Designing a helical minibinder against TerB

This site on the tellurite resistance protein TerB from Bacteroidota posed a problem of mixed chemistry. Its largely helical surface set leucines and aromatic rings among acidic and basic side chains, so a binder had to cover the greasy parts while accommodating the charges beside them. All structures and binding outcomes here were outputs of a model, and none was measured.

Target sequence: MTDKEKLYETLGELMFAVAMADGMIQDAEMKTMHQILDRHPWASTIRWSFDYERAKQSSVEENYQKAIAVCHRHGPAPEYHEFIDVMQKIAEANGTVAPEEAHLIQSFSHDLTERFRRDLERFL

Starting binder: MSKELKKEIKKVLKEFKDVMEEYSESFGDEEMEDFADDFIDHAEKKIDNSDDDEDEFEKELKKFLKMLEDFMEFLEAALEKQ

Predicted starting complex, target first:
Amino acid sequence: MTDKEKLYETLGELMFAVAMADGMIQDAEMKTMHQILDRHPWASTIRWSFDYERAKQSSVEENYQKAIAVCHRHGPAPEYHEFIDVMQKIAEANGTVAPEEAHLIQSFSHDLTERFRRDLERFL
Amino acid sequence: MSKELKKEIKKVLKEFKDVMEEYSESFGDEEMEDFADDFIDHAEKKIDNSDDDEDEFEKELKKFLKMLEDFMEFLEAALEKQ
Repeated sequence: MTDKEKLYETLGELMFAVAMADGMIQDAEMKTMHQILDRHPWASTIRWSFDYERAKQSSVEENYQKAIAVCHRHGPAPEYHEFIDVMQKIAEANGTVAPEEAHLIQSFSHDLTERFRRDLERFL
Repeated sequence: MSKELKKEIKKVLKEFKDVMEEYSESFGDEEMEDFADDFIDHAEKKIDNSDDDEDEFEKELKKFLKMLEDFMEFLEAALEKQ
């Protein structure tokens, strides 16, 4: 599996975590996911990952921590701004962002920032 | 270490300072600004005091430069979302 394929597998996990953050995946969130994946170069990887986690009925927290670990191991990357955009679009699918969704998106940015800051500090 | 590599790293550290100041203001993160100031000071001192053992030290500095640039790009993405 390529590094980029692993990152987009992780995007599928993050999409699941955001969509399930309030306890259920709503139709608007599924529609938004299909729109995001339409003509996306990594659509099959992302969709497979999302569907796998949904079929397993995976824990939101477990998925989030797994995604953070993968991104942290990979290092800082421009793909994460796309990931944040995608999570935000799914969260906005119902018109307003639920507190659980906002918290998850905010935590992703903050947690990665802190981990990369520590990596940079240790480099010296 | 080549004069050119030292110049490039110092240029990137100036960019990093600007990015970190903007990040701190936008997110209200004074700890990140303090980190940035200490980090830049340490990095500049290490570069200015470096020995001419160019092969090993130069490899470490190129890895450092890449990590620093990648981190700045990541933070800039967060700023665009504000």

The binder had 82 residues in three helices. Its third helix ran along the site from target Pro76 and His81 to Phe123, and its second lay against target Arg117, Leu120, Glu121 and Leu124. Each step made one mutation in the parent, the best design up to that point.

Step 1. With Ala78Ile, in helix 3, the binder was predicted to bind better. Alanine had only grazed target Ser109; isoleucine brushed Thr113 as well, and binder Tyr23 came to rest against that threonine. The larger side chain probably filled spare room at the edge of the interface. This variant became the parent.

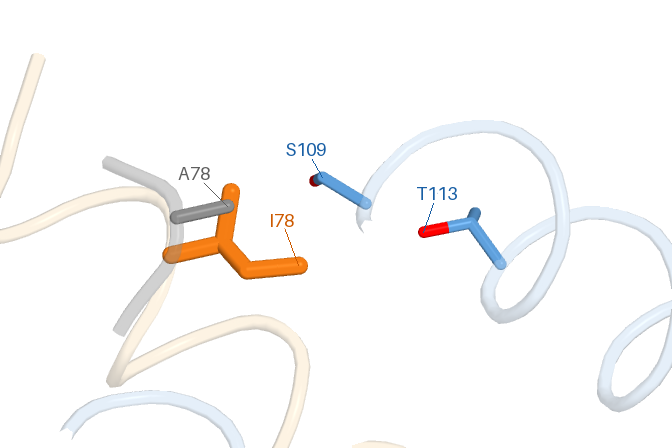
Ala78Ile beside target Ser109 and Thr113, with the old side chain in gray, the new in orange and target residues in blue. Here and below, any dashes link polar atoms that lie close in one sampled model; a bond that most other predictions lack is treated as absent in the text.

Step 2. Lys63Arg, in helix 3, left predicted affinity essentially unchanged. Both residues lay against target Phe123, and either long, positively charged side chain could presumably cover the ring. The parent kept its lysine.

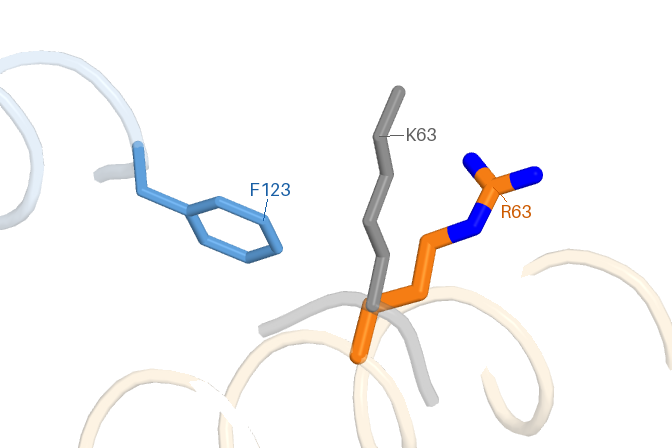
Lys63Arg with target Phe123.

Step 3. Phe74Leu, in helix 3, weakened the modelled interaction and was dropped. The phenyl ring had touched target Pro76, Tyr80, Leu112, Thr113 and Phe116. Leucine kept only Tyr80 and Phe116, and binder Tyr23 lost Thr113. Hydrophobicity alone seemed insufficient without the ring's reach.

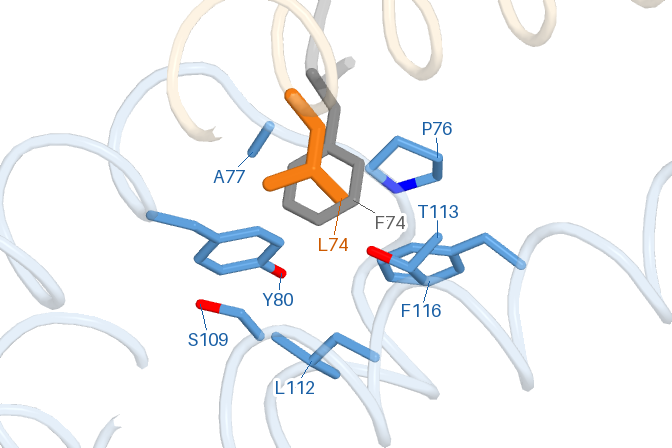
Phe74Leu among target Pro76, Tyr80, Leu112, Thr113 and Phe116.

Step 4. Predicted binding was weaker with Phe74Ile. Isoleucine held target Pro76, Tyr80 and Phe116 but, like leucine, missed Leu112 and Thr113, and binder Tyr23 again left Thr113. A new hydrogen bond from binder Glu73 to target His81 apparently could not make up the loss. Phenylalanine stayed.

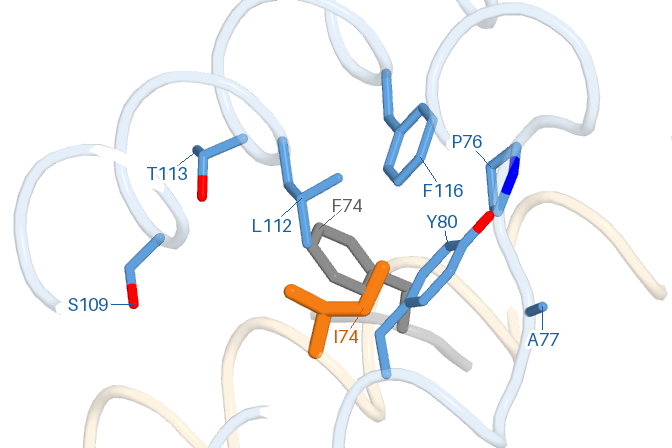
Phe74Ile among target Pro76, Tyr80, Leu112, Thr113 and Phe116.

Step 5. Met67Ser, in helix 3, made the design less likely to bind, by the model. Methionine had stretched across target Leu120 and Phe123, whereas serine merely skimmed Pro76, and binder Phe74 lost target Phe116. A short hydroxyl side chain was probably poor cover for this nonpolar surface, and the parent stood.

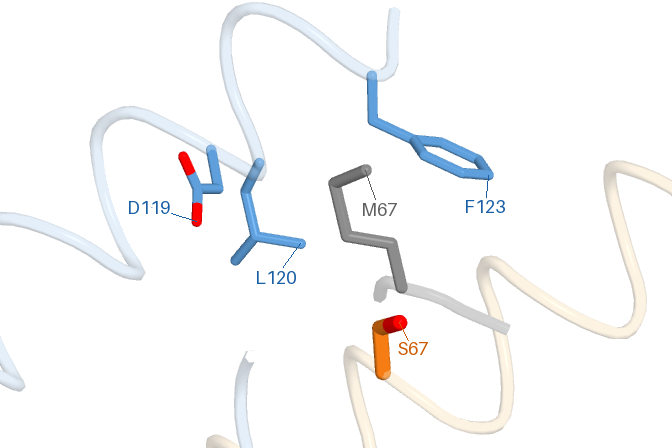
Met67Ser near target Asp119, Leu120 and Phe123.

Step 6. Predicted affinity decreased sharply with Tyr23Glu, in helix 1. Tyrosine had leaned on target Thr113, but glutamate found no lasting partner. Binder Phe71 also lost target Arg117, and binder Phe74 lost Leu112, suggesting that the tyrosine helped seat the helix 3 rings. The mutation was discarded.

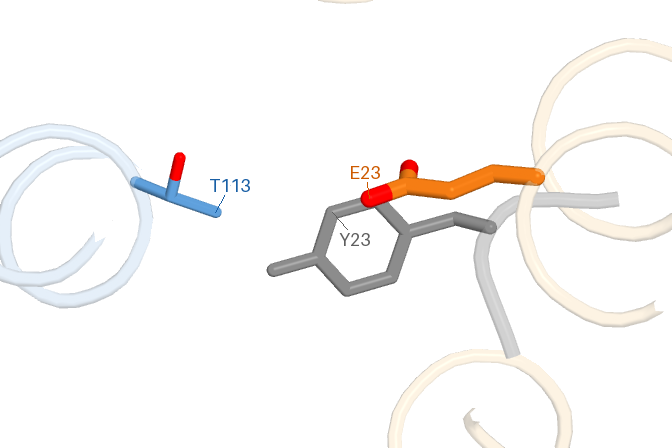
Tyr23Glu with target Thr113.

Step 7. The Tyr23Arg variant was predicted to bind worse and was set aside. Arginine, too, gave up target Thr113 and made no persistent contact. Since neither charge replaced tyrosine, the ring itself probably mattered. The acidic residues around this patch, including target Glu114, might explain why glutamate fared worse than arginine.

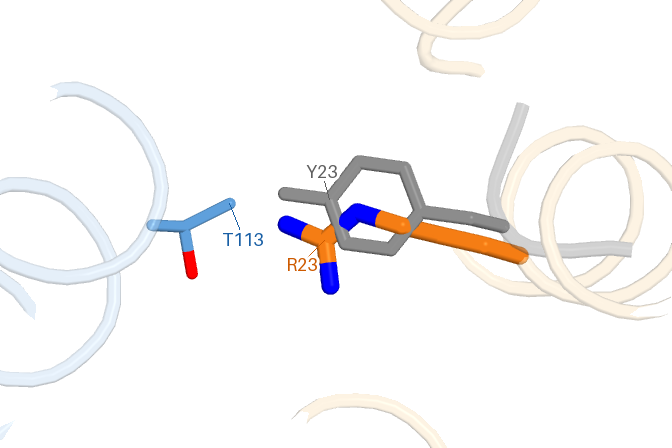
Tyr23Arg with target Thr113.

Step 8. Glu60Ile, in helix 3, strengthened the modelled interaction. Glutamate had hardly reached target Phe123, while isoleucine settled against the ring, a plausible benefit of matching nonpolar surfaces. Helix 2 contacts shifted too: binder His42 gained a hydrogen bond to the backbone of target Leu124, binder Phe39 traded Leu124 for Glu121, and binder Ala43 lost Leu124. This design took over as parent.

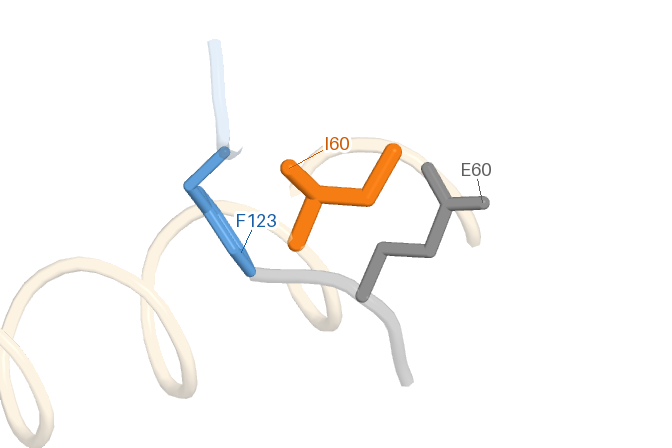
Glu60Ile with target Phe123.

Step 9. Leu68Gln, in helix 3, left the binder far less likely to bind, by the model. Leucine had met target Leu120; with glutamine, the complex could not be placed reliably, so there were no new contacts to interpret. A polar amide may have disturbed the hydrophobic interface or the binder's own core. Leucine was retained.

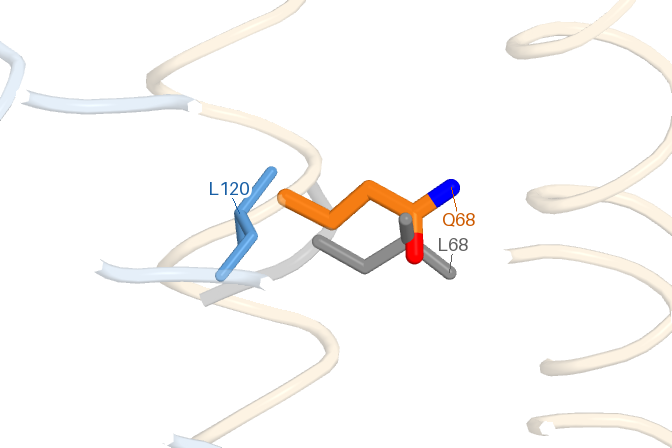
Leu68Gln with target Leu120.

Step 10. For Phe39Trp, in helix 2, predicted binding was weaker. Phenylalanine had rested on target Leu120 and Glu121. Tryptophan touched Leu120 and Leu124 and hydrogen-bonded to the Leu120 backbone, but binder Lys63 and Met67 lost target Phe123, and binder Phe64 lost Leu124. The bulkier indole seemed to displace its neighbors, and it was not kept.

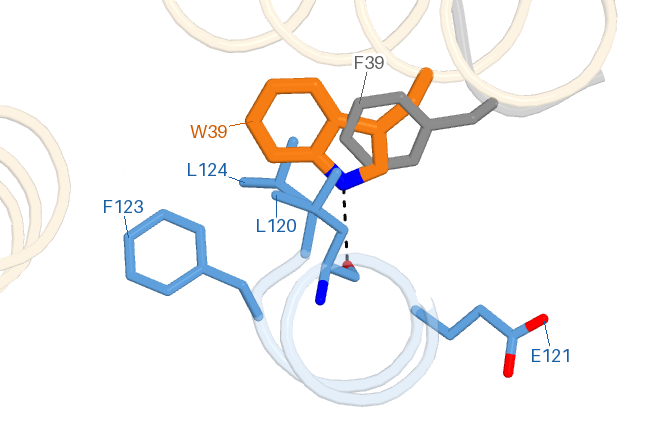
Phe39Trp among target Leu120, Glu121, Phe123 and Leu124.

Step 11. Asp70Asn, in helix 3, increased predicted affinity. Aspartate had simply lain against the target's loop at Pro76. Asparagine kept that contact, added Ala77 and hydrogen-bonded to the Pro76 backbone, probably because an amide can donate to a carbonyl where a carboxylate cannot. Binder Phe74 also gained target Ile84 and Ser109, while binder Phe16 left Leu120. The mutation was carried forward.

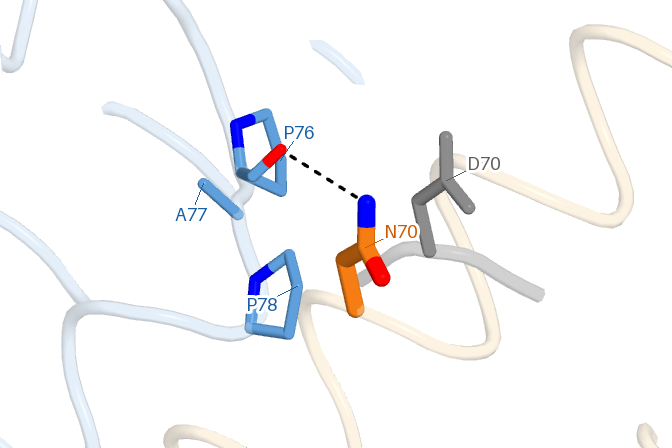
Asp70Asn beside target Pro76, Ala77 and Pro78.

Step 12. The modelled interaction became much weaker with Phe64His, in helix 3. Phenylalanine had spanned target Leu120, Phe123 and Leu124; histidine kept only Phe123. Binder Ile60 lost Phe123, and binder His42 lost its hydrogen bond to Leu124. A smaller, polar ring apparently could not hold this hydrophobic cluster together, so the parent remained.

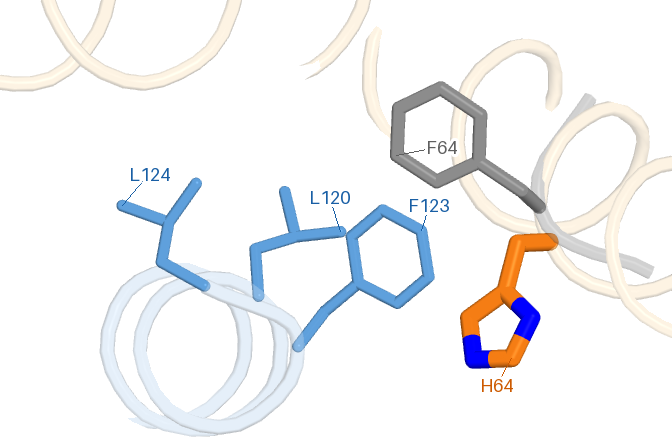
Phe64His among target Leu120, Phe123 and Leu124.

Step 13. With Met32Leu, in helix 2, the design was predicted to bind far worse and was abandoned. Leucine kept methionine's contact with target Arg117 and even added Thr113, but binder Tyr23 lost Thr113, Phe71 lost Arg117 and Phe39 lost Glu121. The branched chain may have crowded a space that flexible methionine fitted, though the contacts did not fully explain so large a drop.

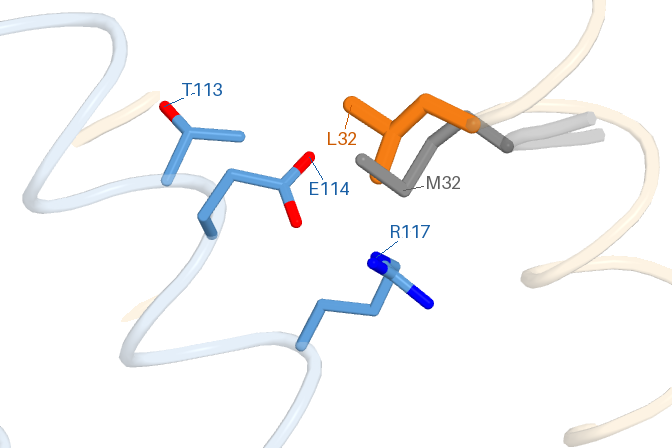
Met32Leu near target Thr113, Glu114 and Arg117.

Step 14. Predicted affinity decreased with Ala77Ser, in helix 3 of the binder. Both residues touched target His81, and binder Phe74 lost target Ser109. These modest changes offered no clear explanation, although serine favors helices less than alanine does. Alanine stayed.

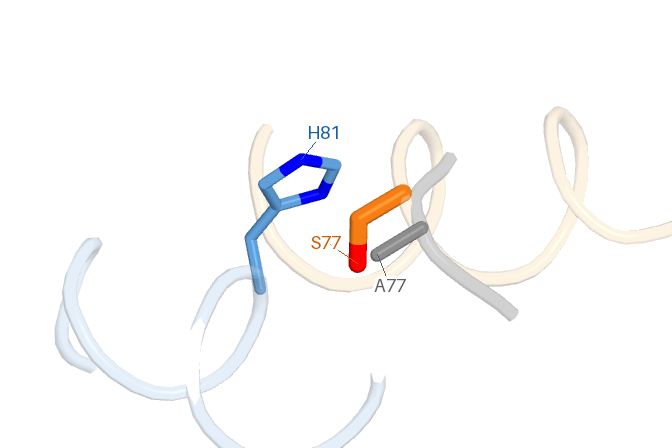
Ala77Ser with target His81.

Step 15. Phe74Ile, now in the parent carrying Ile60 and Asn70, gave weaker predicted binding. The ring had reached target Tyr80, Ile84, Ser109, Leu112 and Thr113; isoleucine touched only Tyr80 and Phe116. Every aliphatic replacement here had thus forfeited Leu112 and Thr113, pointing again to a need for the ring's length. The parent was unchanged.

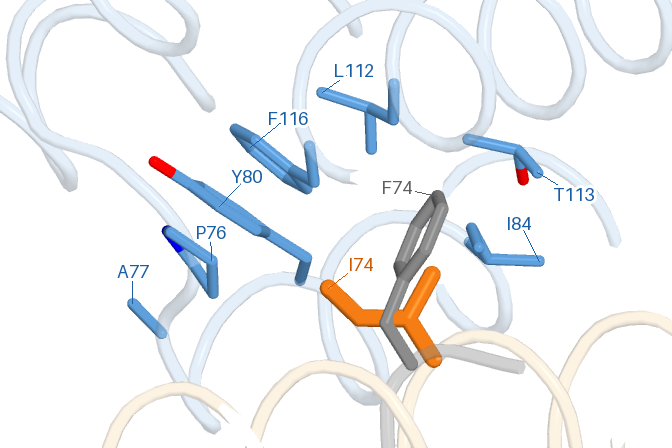
Phe74Ile among target Tyr80, Ile84, Leu112, Thr113 and Phe116.

Step 16. Phe16Ile, in helix 1, was predicted to bind worse and was not adopted. Neither residue touched the target consistently, so the effect was probably indirect, through packing between the binder's helices. Binder His42 lost its hold on target Leu124, although binder Glu31 gained a salt bridge to target Arg117.

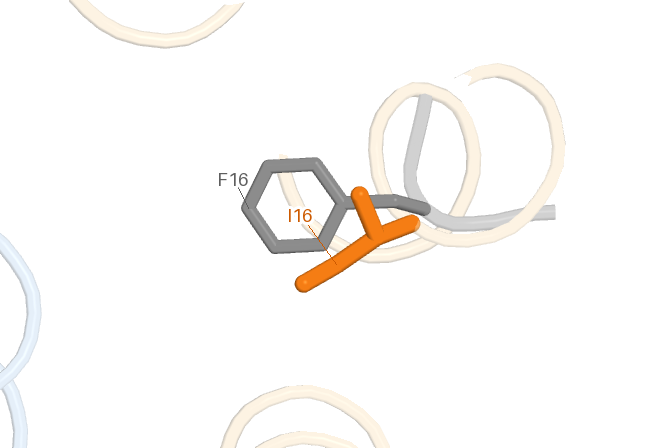
Phe16Ile, with no target residue near enough to be drawn.

The best design overall came from step 11 and combined Ala78Ile, Glu60Ile and Asp70Asn. It was predicted to bind far better than the starting binder, with a confidently modelled interface.

Final binder: MSKELKKEIKKVLKEFKDVMEEYSESFGDEEMEDFADDFIDHAEKKIDNSDDDEDEFEKILKKFLKMLENFMEFLEAILEKQ

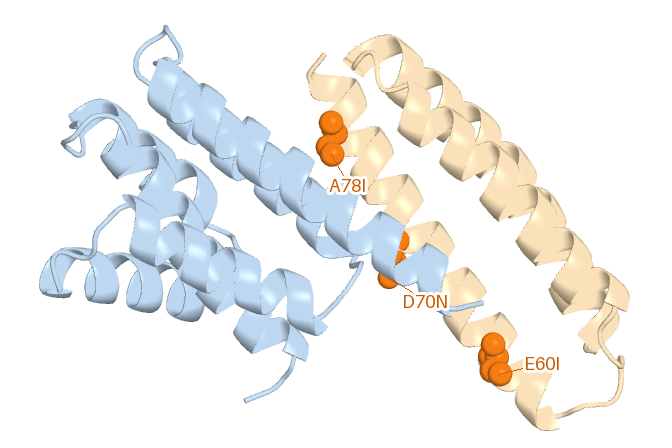
The final complex, with the target in pale blue, the binder in pale orange and the side chains that differ from the start as orange spheres.

The predictions favored broad nonpolar cover of target Leu120, Phe123 and Leu124, supplied by binder Phe39, Ile60, Phe64 and Met67, with leucine kept at 68. Around target Thr113 they favored aromatic rings at binder 23 and 74 and isoleucine at 78, with flexible methionine at 32 against target Arg117. Binder Phe71 bridged these regions but was never varied. At the edges, the model preferred a hydrogen-bond donor at binder 70 for the target's Pro76 backbone and alanine at 77 against His81, and accepted lysine or arginine at 63.

The changes to avoid, by these predictions, were polar residues at binder 64, 67 and 68, either charge at 23, extra bulk at 39, and branched aliphatic chains at 16, 32 and 74. An added hydrogen bond was favored where the surrounding packing largely survived, and not where it came at that packing's expense.